The target is an EexN family lipoprotein, with this sequence: MRTSTAIVMLALGLAGCSEATPPERVYTVDELVADQTLLADQIAKCRNNPGTLRDTPNCRNAEAADGKSRLERMRKALEG

Our starting binder is a nanobody, numbered sequentially along its chain: EVQLVESGGGVVQPGRSLRLSCAASGFTLSEYSVHWVRQAPGKGLEWIGNIEPDGYISYNPSLKSLVTISRDDSTNTLYLQMNSLRAEDTAIYYCARDPGISGFGEDDSPPYWGKGTLVTVSS

Nothing here is measured; every structure and every effect on binding is a model's prediction.

The first trial is H35→Y + Y56→R + S58→N, and versus the starting design it is predicted to bind worse. In the starting binder, H35 in CDR1 rests against target R70 and M74. In CDR2, Y56 and S58 both hydrogen-bond to target E63, and Y56 also lies against target R47. The variant has no reliable modelled position, and we cannot single out one replacement as the cause. The starting design remains the current lead.

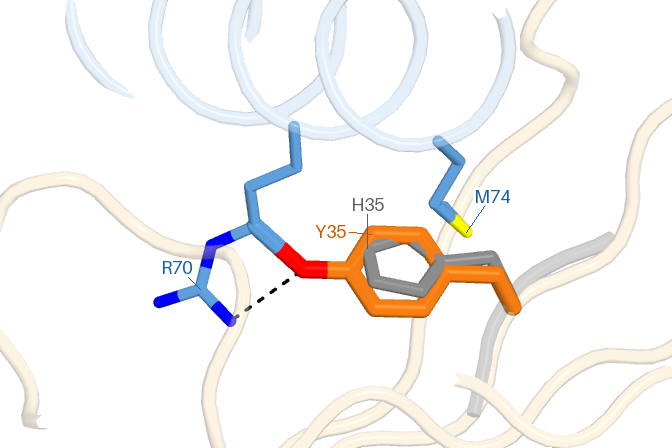
Here is H35→Y near target R70 and M74, with the old side chain gray, the new one orange and the target's residues blue. Each close-up shows one of several predicted models, with close polar atoms joined by dashes; only those that persist from model to model count as bonds in the text.

With H35→F + Y56→Q + P111→L, the binder's predicted hold on the target loosens. This removes the polar ring of H35, the aromatic ring of Y56, and a CDR3 proline that sits against target M74 and A77. Where the new side chains would land is uncertain, and we keep none of them.

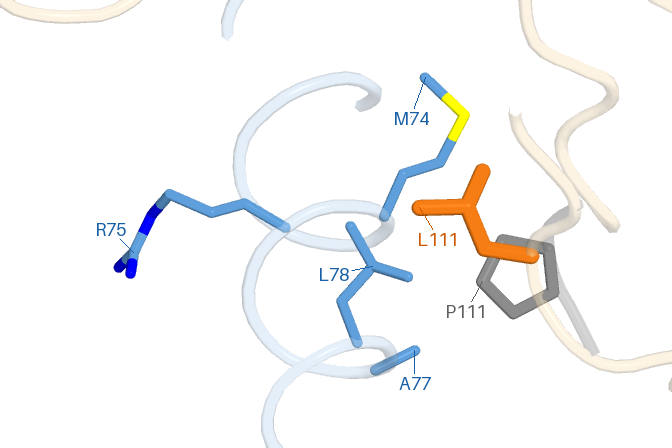
P111→L is shown with target M74, R75, A77 and L78, the variant laid onto the earlier design's pose.

The E52→A variant, compared with the current lead, is computed to bind worse. Binder E52, in CDR2, forms salt bridges with target R47 and R70, although it also sits near the negative charge of target D66. The alanine variant cannot be placed with confidence, but the salt bridges are probably worth more than relief from that repulsion.

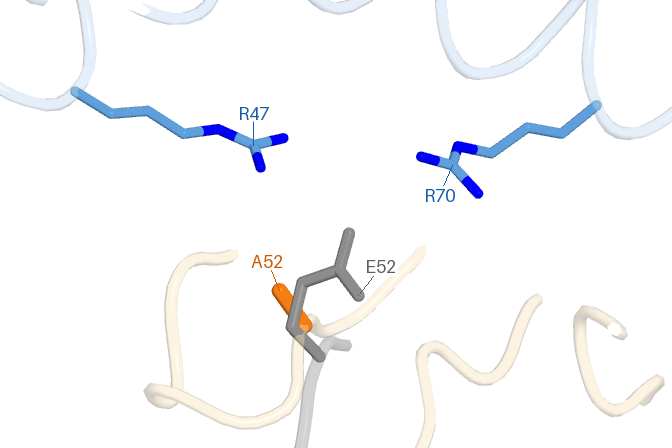
Here we see E52→A with target R47 and R70.

Versus the current lead, R97→F is predicted to bind worse. Binder R97, at the base of CDR3, only grazes target M74, and the phenylalanine variant yields no dependable complex. The contacts do not explain this result.

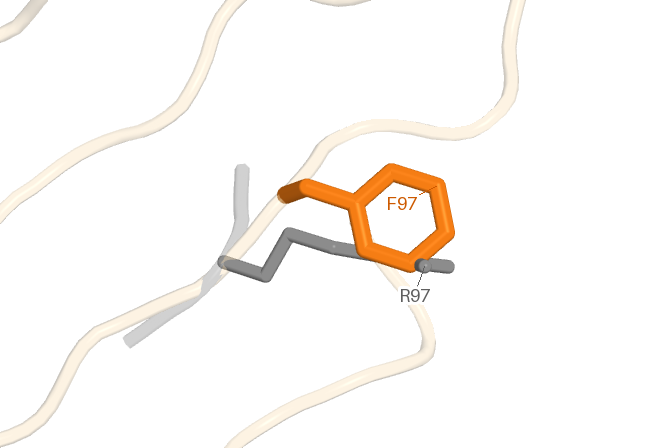
This is R97→F, with no target residue close enough to draw.

With P99→D, the modelled grip weakens. Binder P99, in CDR3, leans on target M74. We have no trustworthy view of the aspartate's contacts, but a carboxylate is plausibly a poor neighbour for a greasy methionine, and losing proline may also loosen the loop.

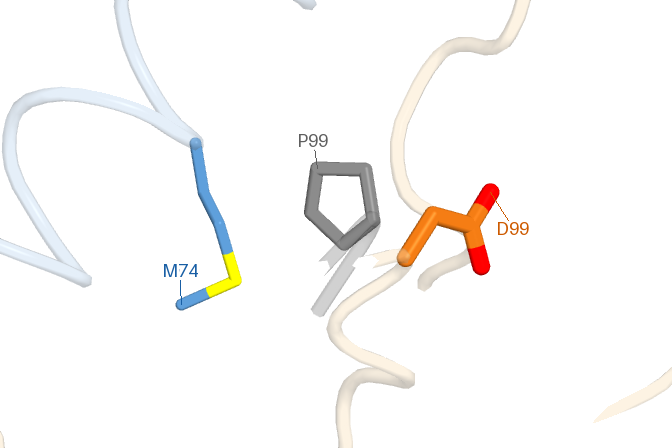
P99→D appears beside target M74.

The next trial tests P111→L alone, and its predicted binding is worse than the current lead's. The binder's proline touches target M74 and A77, while the leucine variant's placement is unresolved. Both side chains are nonpolar, so proline's compact shape or its restraint on the backbone may be what matters.

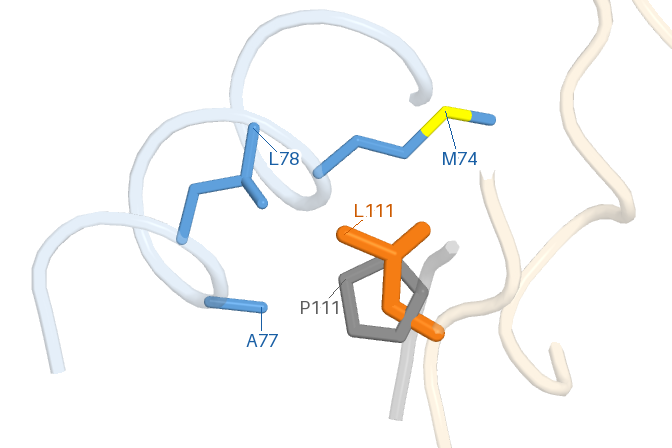
P111→L is drawn with target M74, A77 and L78.

Against the current lead, R97→V is expected to bind worse. Again we replace a binder arginine that hardly reaches target M74, and again no clear binding arrangement emerges. Since phenylalanine and valine both lose, the arginine may support the binder's own loop structure, though the target contacts cannot tell us.

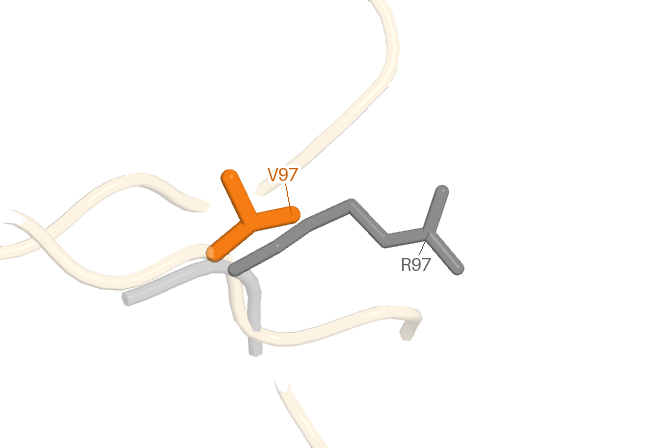
This view shows R97→V, with no target residue near enough to include.

With S58→Y, the predicted hold loosens. Binder S58 offers a hydroxyl to target E63. Tyrosine has a hydroxyl too, but at the far end of a rigid ring, which may not fit the same geometry. The variant's modelled position is too uncertain to check.

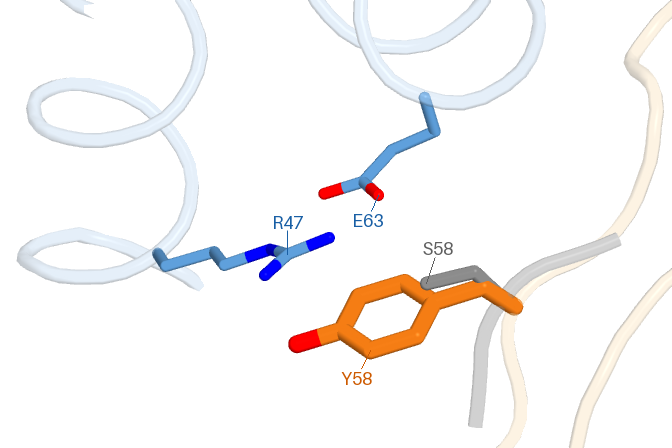
Here is S58→Y with target R47 and E63.

The Y56→W + F104→Y + P110→R variant is compared with the current lead, and its computed binding is better. Binder W56 lies against target R47, as the tyrosine does, but gives up the hydrogen bond to target E63. CDR3 positions 104 and 110 make no lasting target contact before or after. The broader ring might suit arginine, or the other replacements might shape the loop; this trial cannot separate them. All three go forward in the new lead.

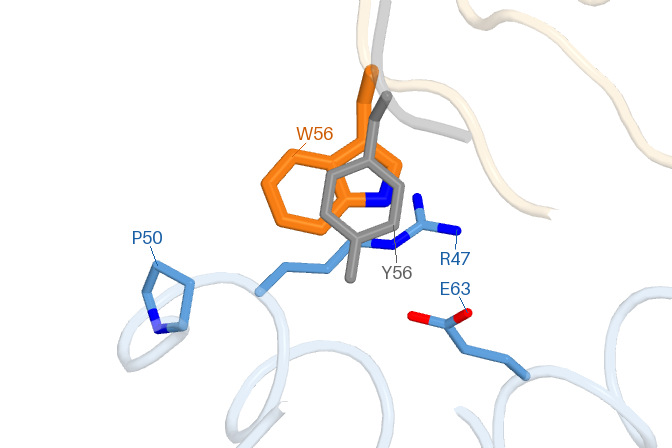
Y56→W is shown among target R47, P50 and E63.

Versus that lead, P99→F is predicted to bind better. In this background, binder P99 no longer holds a steady contact with the target, whereas F99 reaches target R73 and M74. An aromatic ring can cover both methionine and the long arm of arginine, which may explain why it helps where aspartate does not. We keep F99.

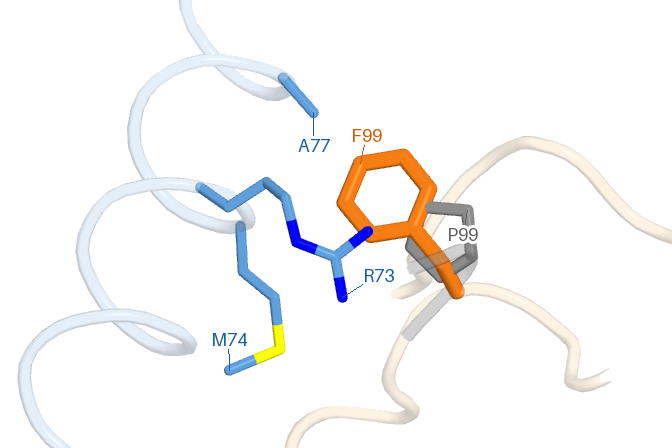
Here is P99→F with target R73, M74 and A77.

With S58→K, the modelled hold tightens. The serine's hydrogen bond to target E63 goes, but binder K58 lies along target E63 and D66 and forms a salt bridge with D66, despite the positive charge of target R70 nearby. The neighbours adjust too: binder D54 takes over from binder E52 in pairing with target R47, and binder W56 loses a contact with target R54. A long, flexible, positive side chain seems to suit this acidic patch in a way tyrosine does not. K58 joins the current lead.

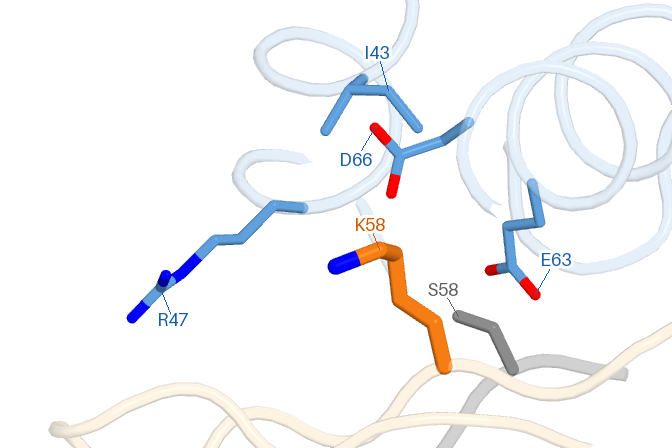
S58→K is drawn with target I43, R47, E63 and D66.

The E52→Q variant, set against the current lead, is predicted to bind far worse. Binder E52 now pairs with target R70 and is still close to target D66. Glutamine keeps roughly the size but drops the charge, and the variant settles into no convincing position. Together with the alanine result, this suggests that the negative charge itself matters. E52 stays.

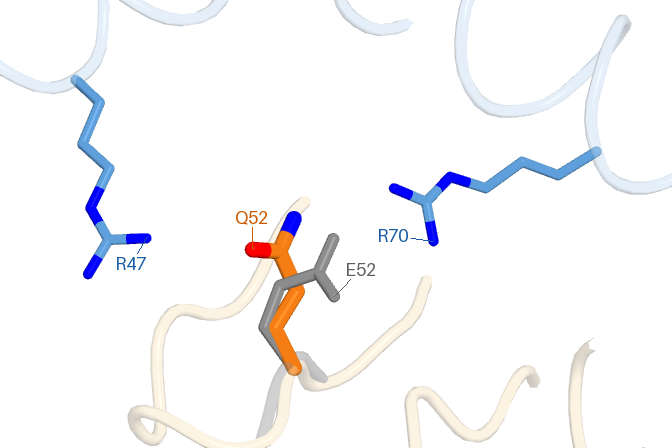
E52→Q appears with target R47 and R70, the variant laid onto the earlier design's pose.

Versus the current lead, W56→Y is computed to bind better. Either ring on the binder rests against target R47, so the contacts do not explain the preference. The result does hint that the earlier triple replacement owes its gain to position 104, position 110 or both, although the background has since changed. We carry Y56 forward.

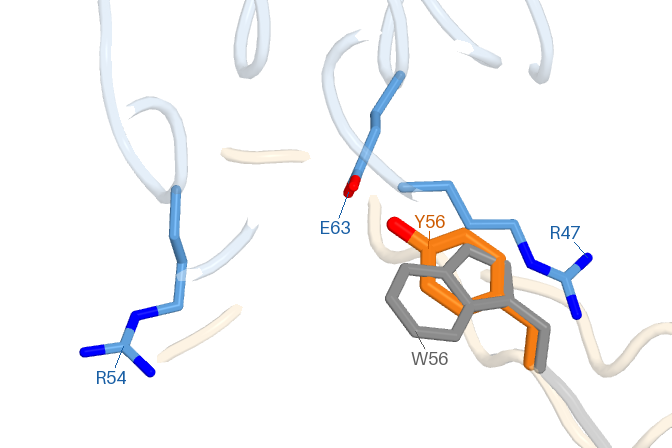
Here we see W56→Y with target R47, R54 and E63.

With Y56→N, the predicted hold loosens sharply. Binder Y56 covers target R47, while N56 finds no stable partner. The loss spreads: binder D54 gives up its salt bridge to target R47, and binder K58 loses both its packing and its salt bridge with target D66. An aromatic ring here appears to steady the surrounding CDR2 contacts, and the tyrosine stays.

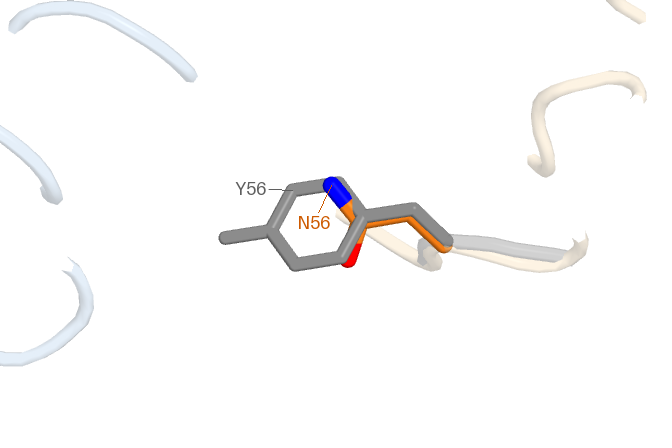
Y56→N is shown with the old binder laid onto the new pose and no target residue close enough to draw.

The N50→Q + D54→M + K58→S variant is weighed against the current lead, and its expected binding is far worse. Binder N50 only brushes target R70, and Q50 gains a hydrogen bond to target D66. Binder M54 loses the aspartate's salt bridge to target R47 and makes no lasting contact. Binder S58 trades the lysine's bridge to target D66 for a hydrogen bond to target E63, which binder Y56 now engages too. Meanwhile, binder E52 switches from target R70 to R47. The new hydrogen bonds apparently fail to repay the lost charge pairs, though no single replacement can be blamed. The current lead stands.

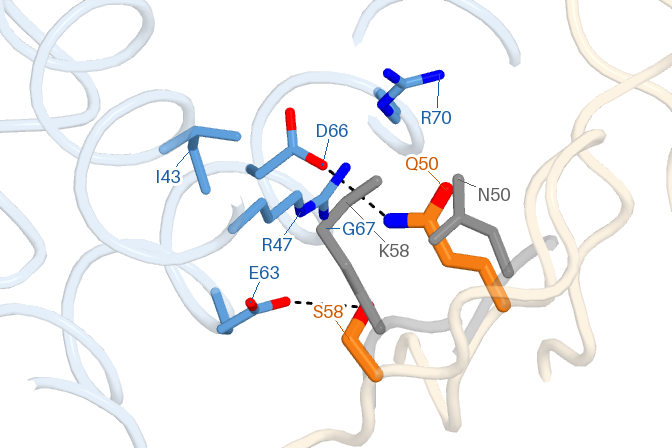
K58→S and N50→Q are drawn with target I43, R47, E63, D66, G67 and R70.

Versus the current lead, P111→Y is predicted to bind worse. Binder Y111 touches target M74 and A77, just as the proline does. But binder D98 loses its salt bridge to target R73, and binder F99 comes away from target R73 and M74. As leucine also loses here, the likely reading is that proline helps hold CDR3 in a shape that serves its other contacts. We keep P111.

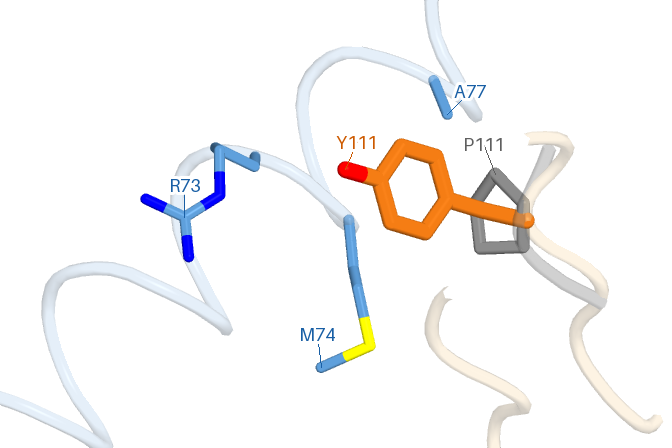
Here is P111→Y with target R73, M74 and A77.

So the best design overall is the start with S58→K + P99→F + F104→Y + P110→R. It is predicted to bind far better than the start, and its interface is modelled with confidence.

Its sequence is: EVQLVESGGGVVQPGRSLRLSCAASGFTLSEYSVHWVRQAPGKGLEWIGNIEPDGYIKYNPSLKSLVTISRDDSTNTLYLQMNSLRAEDTAIYYCARDFGISGYGEDDSRPYWGKGTLVTVSS

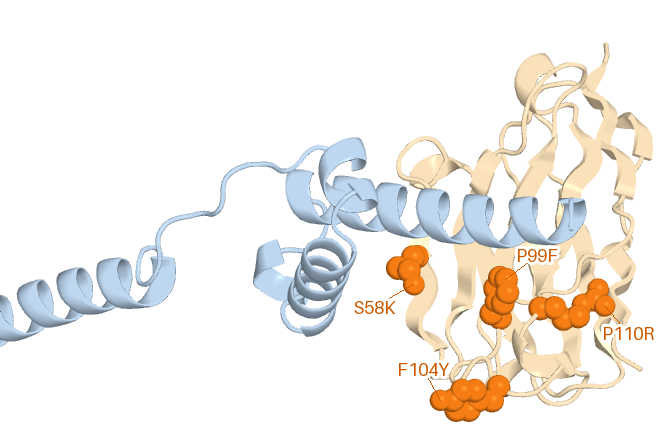
The whole final complex has the target in pale blue, the binder in pale orange, and the side chains that differ from the start as orange spheres.

What, then, does this target want from a binder? On the charged part of its helical surface, the predictions favor matching charges in CDR2: glutamate at binder 52 for target R70, aspartate at 54 for target R47, and lysine at 58 for target D66 and E63. They also favor an aromatic ring at binder 56 against target R47, with tyrosine ahead of tryptophan in the direct comparison.

Around target R73, M74 and A77, they favor phenylalanine at binder 99 and proline at 111, alongside binder D98, which pairs with target R70 and R73, and binder H35, which meets target R70 and M74. The binder's framework supplies a nonpolar surface, with V37, L45, W47 and W113 gathered around target L71. Binder P61 rests on target R60 and A64, and binder K64 pairs with target D55. Those framework positions and D98 are never varied, so their roles rest on modelled contacts alone, and the separate contributions of binder Y104 and R110 remain unknown.

As for what to avoid in the binder, the predictions argue against neutralizing 52, removing the ring at 56, putting tyrosine at 58 or an acid at 99, and exchanging P111 for something bulkier. They also argue against a hydrophobic replacement for R97, however little of the target it touches.